# Substitutions in a minibinder against a YcfA family protein

Target, a YcfA family protein: MVKSRRYRGNDIINSLTNKGFERKNSHHIKLILKIDGKKTPIRTKISHSDRTTEISDNIIKKIARQLSFVNSDNKIDWDSFGRFIECSMSYEEYVGYLKDRGVI

Starting design, a 94-residue minibinder: QEGLKVLVTLTFDLEELMKESKIYEEDDSILEEFENYTYERAIIQALLAEASEAESEDELVDEMREFFREVFPEDQYVIYRNGNTVTVRFLEEQ

Modelled complex:
Amino acid sequence: MVKSRRYRGNDIINSLTNKGFERKNSHHIKLILKIDGKKTPIRTKISHSDRTTEISDNIIKKIARQLSFVNSDNKIDWDSFGRFIECSMSYEEYVGYLKDRGVI
Amino acid sequence: QEGLKVLVTLTFDLEELMKESKIYEEDDSILEEFENYTYERAIIQALLAEASEAESEDELVDEMREFFREVFPEDQYVIYRNGNTVTVRFLEEQ
């Protein structure tokens, strides 16, 4: 069982920008995955007010789904999501993860 | 590139897309209608997220055009608006 984890918006933003996501500021902070310099459909968003605060469980769940951390039974893969955000999953591993799921 | 062939046509009602994006913001079960994780599901999920940010249908159309331009080679799709509807046709000739 993956330990219960709490993330601030900046934790998500920093992790994703270190792993090939492009940051775009608008009404929300948009984070868009790029592969070989090309934007992909994989993206998420963080509200500006959540940057320095703990993100709610519902929003974290949505982020995990938007980043495609879901299994074939449509349940969230919390272990891989945690590894990704906490930097024990590399960009190359994440791209492989997405390819294995047919998302890219 | 001769012999271009339409593989897939996606049609989006702009009002419905903006409405569905609000439902998606509160409940992501709408994505359960797709049988498995595919590139199509990722596209729909991305478009729902973009629709929730748009303040008008014109803004939504602009964001949809930019999304497809960014993600797909320009010779692999066509996108056009017809009133309240946007149509995307994916072309095969690889």

The site was rich in positive charge. Acidic binder residues paired with target K30, K39, R43, K45, K62 and R65, while the binder's second and third helices packed around target P41. All structures and outcomes described here were computed, and none was tested experimentally. Each step modified the working design, the best one found up to that point.

## E26->P/E50->K/E55->R/E70->L

With E26->P/E50->K/E55->R/E70->L, predicted binding deteriorated sharply relative to the starting design. Binder E50 had formed salt bridges with target K30 and R43, and E70 with target K39. E55 had hydrogen-bonded to target H27, while E26 only grazed target K62. The variant could not be placed reliably and was discarded. Exchanging acids for bases probably suited this positive surface poorly, although no substitution was isolated.

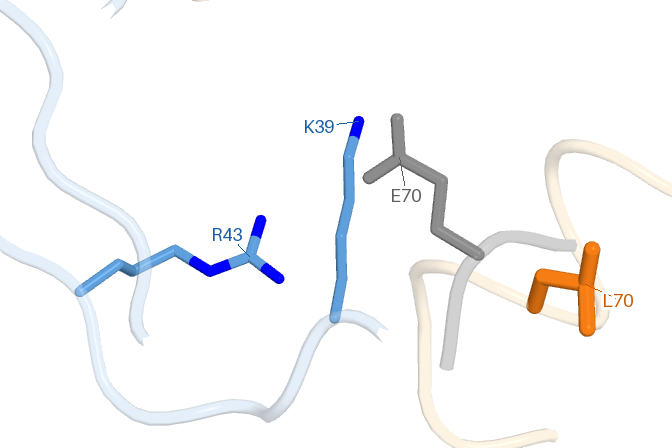
E70->L near target K39 and R43, with the old side chain gray, the new one orange and target residues blue. Each close-up shows one of several predicted models, with close polar atoms joined by dashes; a bond that most other predictions lack is treated as absent in the text.

## A49->I

A49->I rendered the binder far more potent in the prediction. In the second helix, alanine had scarcely reached target K45 and Q66, whereas isoleucine packed against target R43 and Q66. Binder Y37 also gained hydrogen bonds to the backbone of target V70 and N71. The branched side chain likely filled spare room against the nonpolar stems of the target's polar residues. This variant became the working design.

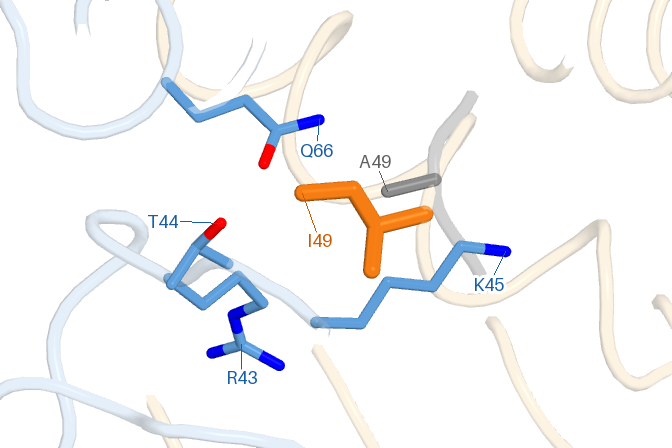
A49->I with target R43, T44, K45 and Q66.

## D28->N/E32->Q/Y39->L/E70->I

The model output for D28->N/E32->Q/Y39->L/E70->I was severely impaired binding. Binder D28 and E70 had paired with target R65 and K39, respectively, Y39 had rested on target P41 and V103, and E32 had been marginal. No dependable binding arrangement emerged, and the set was dropped. Lost negative charge, lost aromatic packing or both could have been responsible.

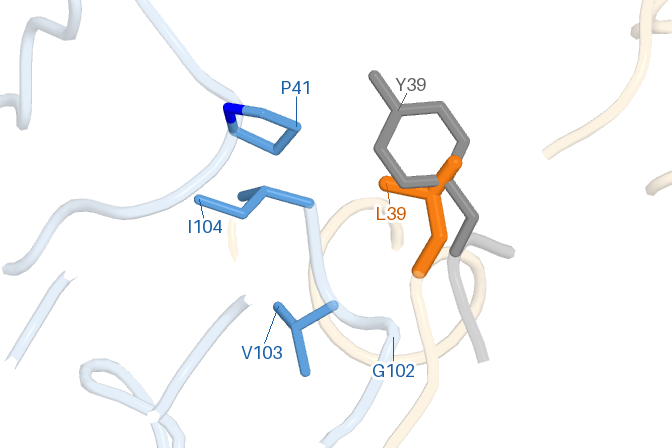
Y39->L with target P41, G102, V103 and I104.

## E35->K

With E35->K, predicted binding held steady. The binder's loop glutamate had no stable partner, and lysine only brushed target N74. Elsewhere, binder T38 and E53 gained packing, while E25 and Y37 lost hydrogen bonds. The position seemed too peripheral for its charge to matter, and E35 was retained.

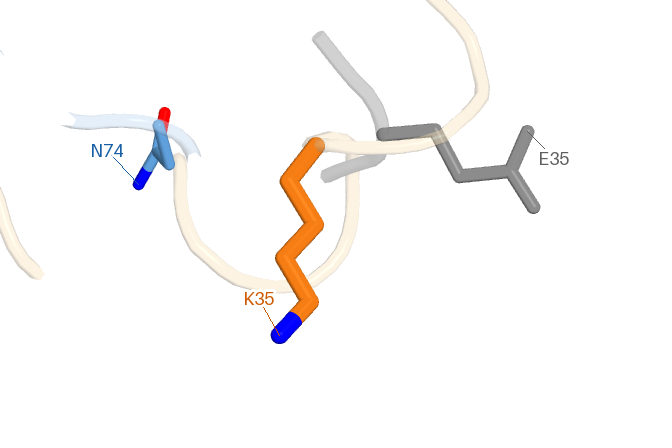
E35->K beside target N74.

## Y24->D

Y24->D made the binder more potent in the model. The loop tyrosine had packed against and hydrogen-bonded to target K62 and Q66, whereas aspartate made only glancing contact with K62. Binder I23 gained a backbone hydrogen bond to K62 and I49 reached target T44, but the salt bridges of binder E25 to target K45 and binder D28 to target R65 disappeared. The contacts did not clearly explain the gain; added negative charge near a basic surface may have helped. D24 was carried forward.

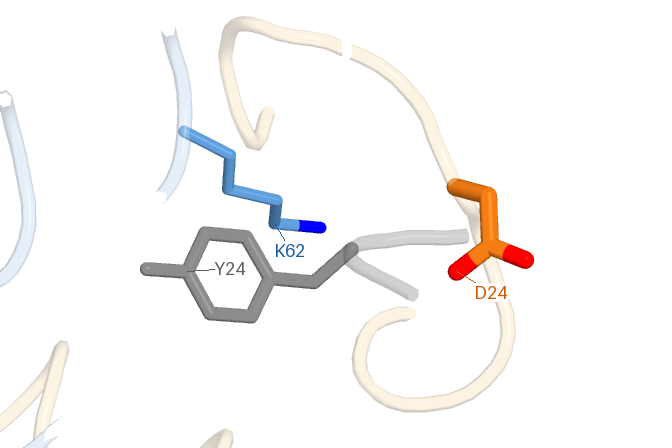
Y24->D near target K62, with the old binder overlaid on the new pose.

## D24->N/D27->N/Y37->F/F67->V

For D24->N/D27->N/Y37->F/F67->V, the model indicated impaired binding. Binder N24 remained marginal, and N27 exchanged a salt bridge with target R65 for a hydrogen bond and packing. F37 extended its packing from target V70 to N71, S72 and R101, but V67 largely gave up the phenylalanine's contact with target P41 and R43. Reduced charge and a smaller side chain at 67 plausibly outweighed the gains. The working design was unchanged.

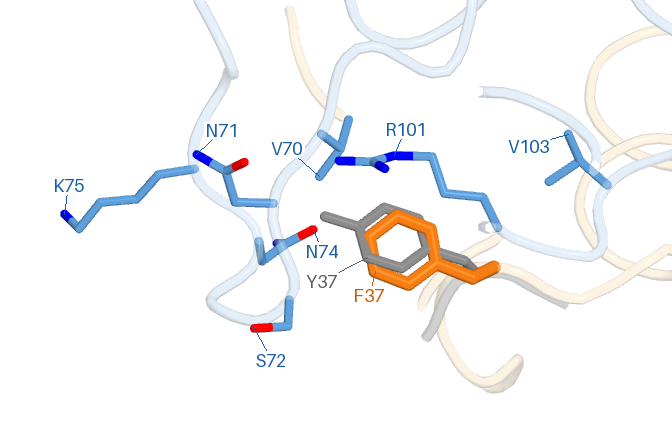
Y37->F with target V70, N71, S72, R101 and neighboring residues.

## D27->W

With D27->W, computed binding deteriorated relative to the working design. The binder's loop aspartate had paired with target R65; tryptophan lay against target Q66 instead. Binder D24 gained a salt bridge to target K62, but Y39 and I49 lost packing on target V103 and T44, respectively. Aromatic bulk apparently did not make up for the charge pair, so D27 stayed.

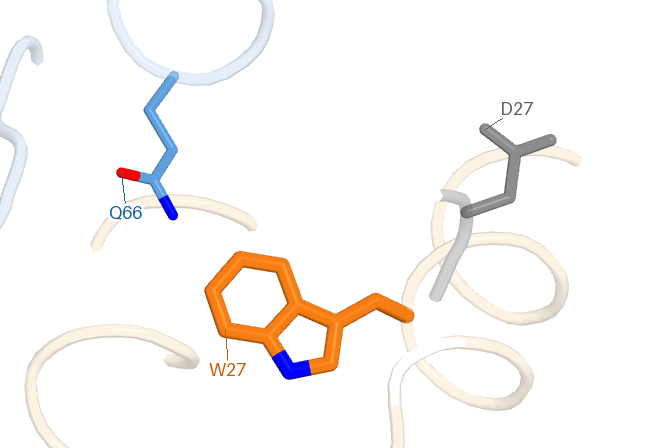
D27->W beside target Q66, with the old binder overlaid on the new pose.

## E26->Y/A42->R/F67->D/E70->W

E26->Y/A42->R/F67->D/E70->W was predicted to leave the binder far less potent. Binder E26 and E70 had paired with target R65 and K39, while A42 had packed on target V103, and F67 on target P41 and R43. The model found no credible placement, and the set was rejected. Removing salt bridges while putting charges at packing positions offered several possible causes.

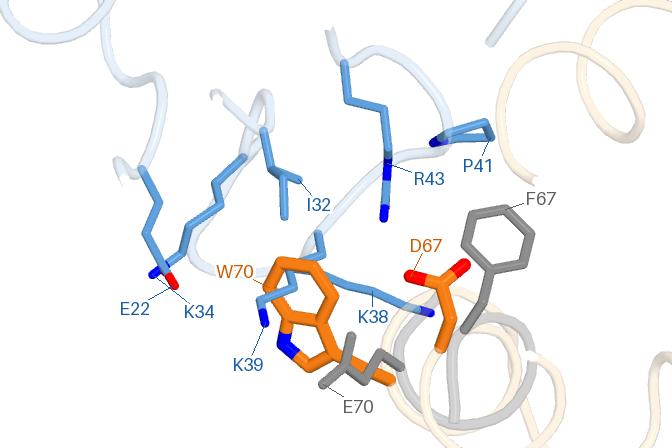
E70->W and F67->D near target K38, K39, P41 and R43, with the variant overlaid on the earlier design's pose.

## E50->P

The model output for E50->P was impaired binding. Binder E50 had bridged target K30 and R43, whereas proline made no lasting contact. Binder E53 picked up K30 but lost hydrogen bonds to target S26 and H27. Proline removes the charge and also tends to disrupt helices, so either effect may have contributed. E50 was kept.

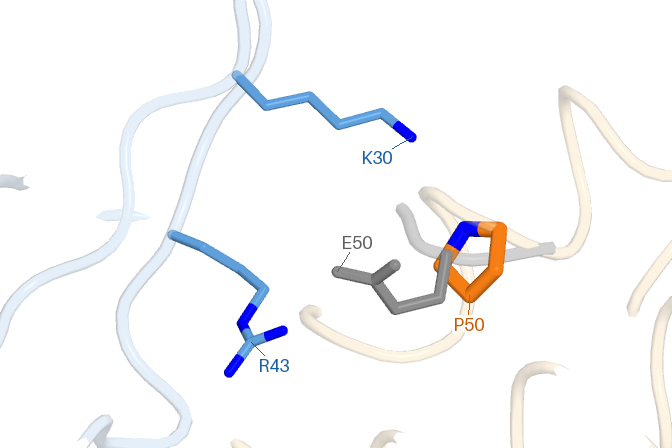
E50->P with target K30 and R43.

## E26->I/Y37->H/I49->W/E50->V

With E26->I/Y37->H/I49->W/E50->V, predicted binding deteriorated greatly. Binder I26 and V50 lost the salt bridges to target R65, K30 and R43, and H37 no longer touched target V70. W49 kept most of the isoleucine's packing and hydrogen-bonded to the backbone of target T44, but lost target Q66. The missing charge pairs were a likely, though unseparated, cause. The variant was set aside.

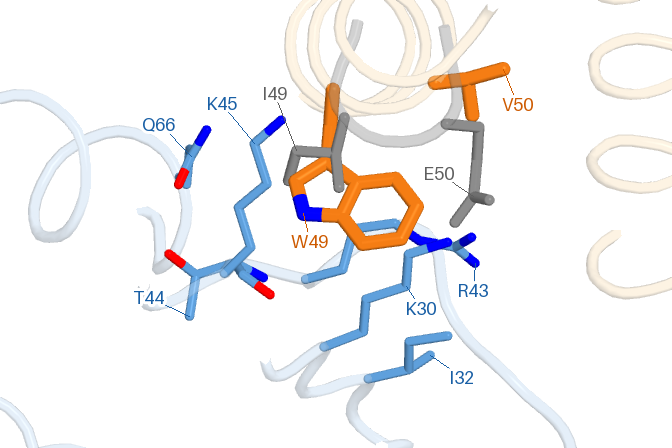
I49->W and E50->V with target K30, R43, T44, K45 and Q66.

## E35->K

E35->K, now in the design carrying D24, left the binder neither more nor less potent in the prediction. Glutamate had grazed target N74, and lysine had no persistent contact. This again suggested a peripheral position, and the substitution was not adopted.

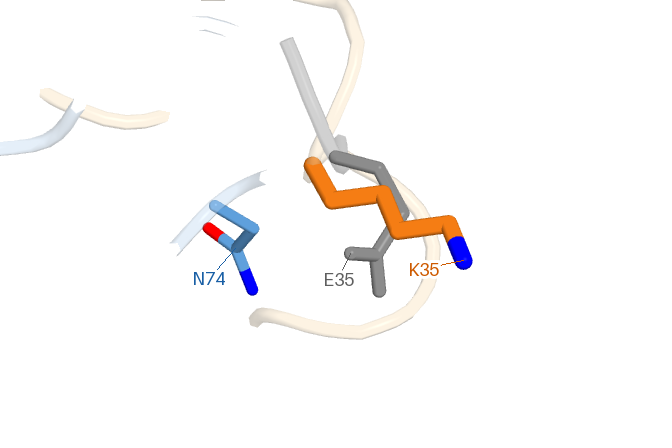
E35->K near target N74.

## A46->I

For A46->I, the model indicated severely impaired binding. The binder's alanine had sat against target P41 and R43, and with isoleucine no trustworthy complex was obtained. Unlike position 49, one helical turn away, this position probably had no room for a branched side chain. A46 remained.

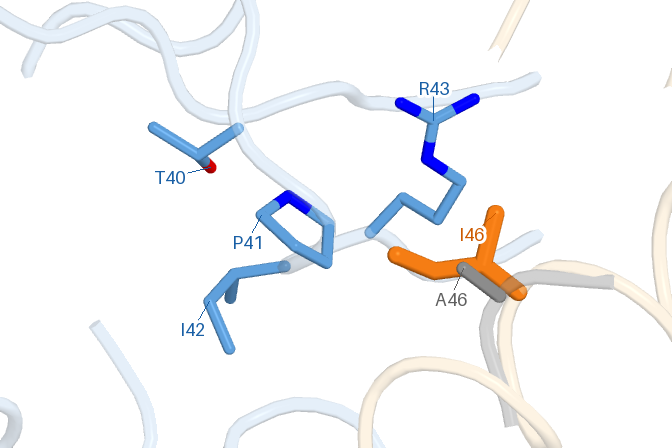
A46->I with target T40, P41, I42 and R43, the variant overlaid on the earlier design's pose.

## D28->L

With D28->L, computed binding held steady. Binder D28 had by then paired with target K62, and leucine made no stable contact. This loop salt bridge appeared dispensable, perhaps because other acids lay nearby. The working design kept D28.

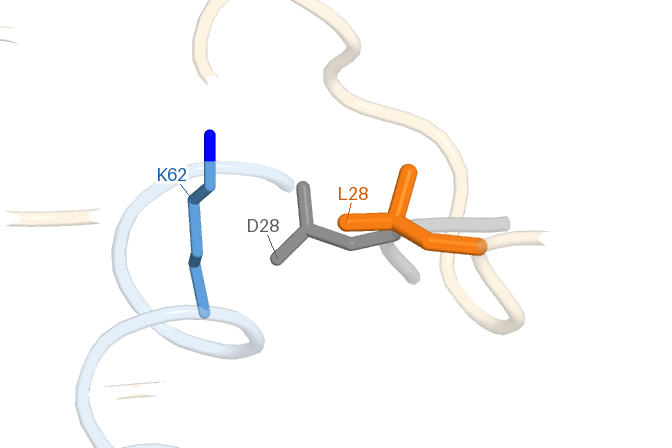
D28->L near target K62.

## I49->F

I49->F rendered the binder less potent in the model. Phenylalanine still packed on target K30, R43, T44 and K45 but lost Q66. Despite new polar contacts from binder Q45 and E53, binder A46 lost its packing on R43, and hydrogen bonds to target K62 and S26 disappeared. The flat ring probably fitted less well than isoleucine, which was retained.

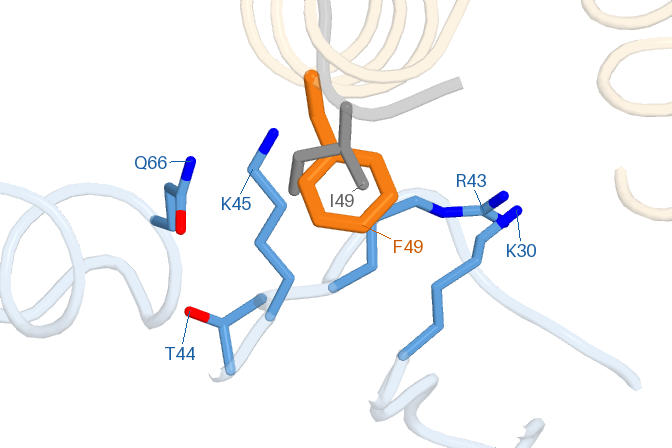
I49->F with target K30, R43, T44, K45 and Q66.

## I23->E

The model output for I23->E was essentially unaltered binding. Both binder residues hydrogen-bonded to target K62 through their backbone, which likely explained why the side chain mattered little. I23 was left in place.

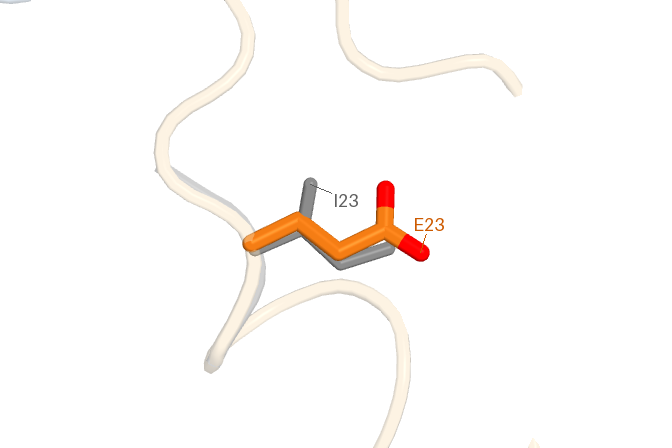
I23->E, with no target residue close enough to be drawn.

## E35->N/A42->G/E70->L/V71->A

With E35->N/A42->G/E70->L/V71->A, predicted binding fell steeply. Binder A42 had packed on target V103, and V71 on target T40 and P41. E70 had paired with target K39, while E35 was marginal. The variant had no well-defined position on the target and was dropped. Thinner packing, the lost charge and a helix-weakening glycine could each have contributed.

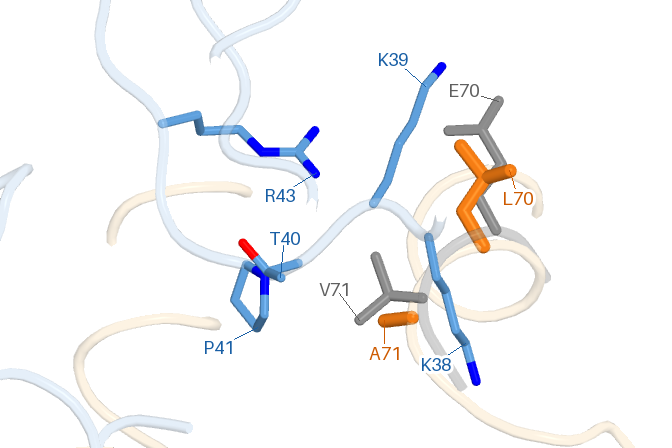
E70->L and V71->A with target K38, K39, T40, P41 and R43, the variant overlaid on the earlier design's pose.

## E25->Y/E26->N/E53->L/V71->M

E25->Y/E26->N/E53->L/V71->M lowered the binder's predicted potency. Binder Y25 lost the backbone hydrogen bond to target K62, and N26 lost the salt bridge to target R65. L53 traded hydrogen bonds with target S26, H27 and H28 for packing on H28, K30 and K45. M71 added contact with target K39, but binder F67 lost target P41. The new packing apparently did not offset the losses, and the set was not kept.

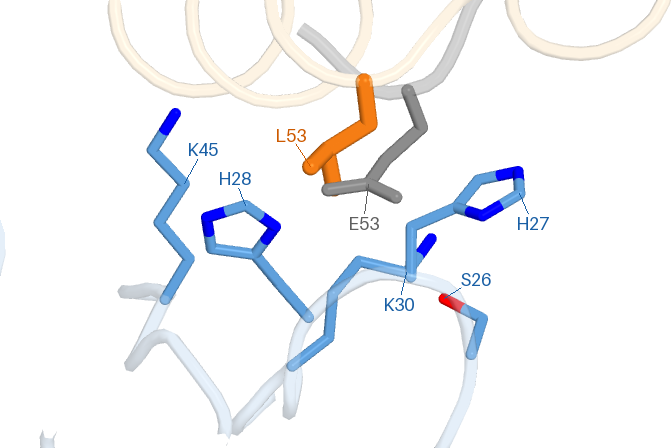
E53->L with target S26, H27, H28, K30 and K45.

## E32->D/T38->P/E74->P/E93->P

For E32->D/T38->P/E74->P/E93->P, the model indicated improved binding. Binder P38 packed on target G102 and V103, which threonine had only skimmed, while binder Y39 lost V103. Binder Q45 gained a hydrogen bond to the backbone of target R65. Loop positions 32, 74 and 93 had no steady target contact before or after. Proline is well tolerated at the start of a helix, as at 38, and can stiffen loops, but the individual contributions were not resolved. The whole set was adopted.

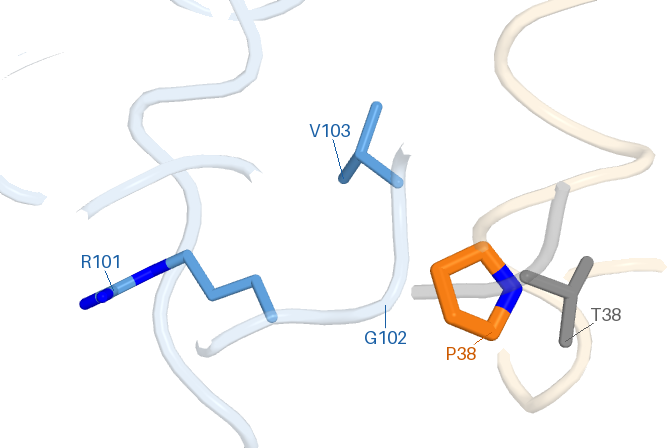
T38->P with target R101, G102 and V103.

## The final design and what the target favors

The best design overall carried Y24->D/E32->D/T38->P/A49->I/E74->P/E93->P. It was predicted to bind far better than the starting design, with a confidently modelled interface.

Final sequence: QEGLKVLVTLTFDLEELMKESKIDEEDDSILDEFENYPYERAIIQALLIEASEAESEDELVDEMREFFREVFPPDQYVIYRNGNTVTVRFLEPQ

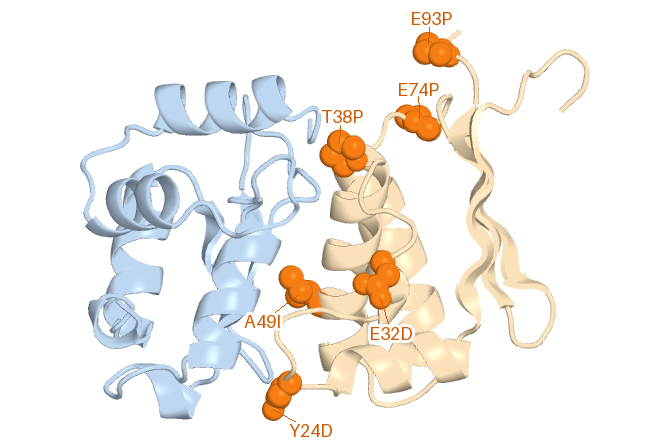
The final complex, with the target pale blue, the binder pale orange and side chains that differ from the start as orange spheres.

The predictions favored a closely fitted nonpolar center on the binder's second helix: a small alanine at 46 against target P41 and R43, and isoleucine at 49 against target R43, T44 and Q66. Binder F67 and V71 extended the packing around target P41, and P38 covered target G102 and V103, although these positions were changed only in combinations.

Around that center, the predictions favored acids, notably binder E50 facing target K30 and R43, and D27 facing target R65. Aspartate was also preferred to tyrosine at binder position 24. Binder E70 at target K39 and E53 at target S26, H27 and H28 appeared worth keeping, since every set that replaced either fared worse, but neither was tested alone. Binder positions 23, 28 and 35 tolerated the single substitutions tried.

The predictions argued against added bulk at 46, aromatic rings at 27 or 49, proline at 50, and removing several of the acids that face this basic surface at once.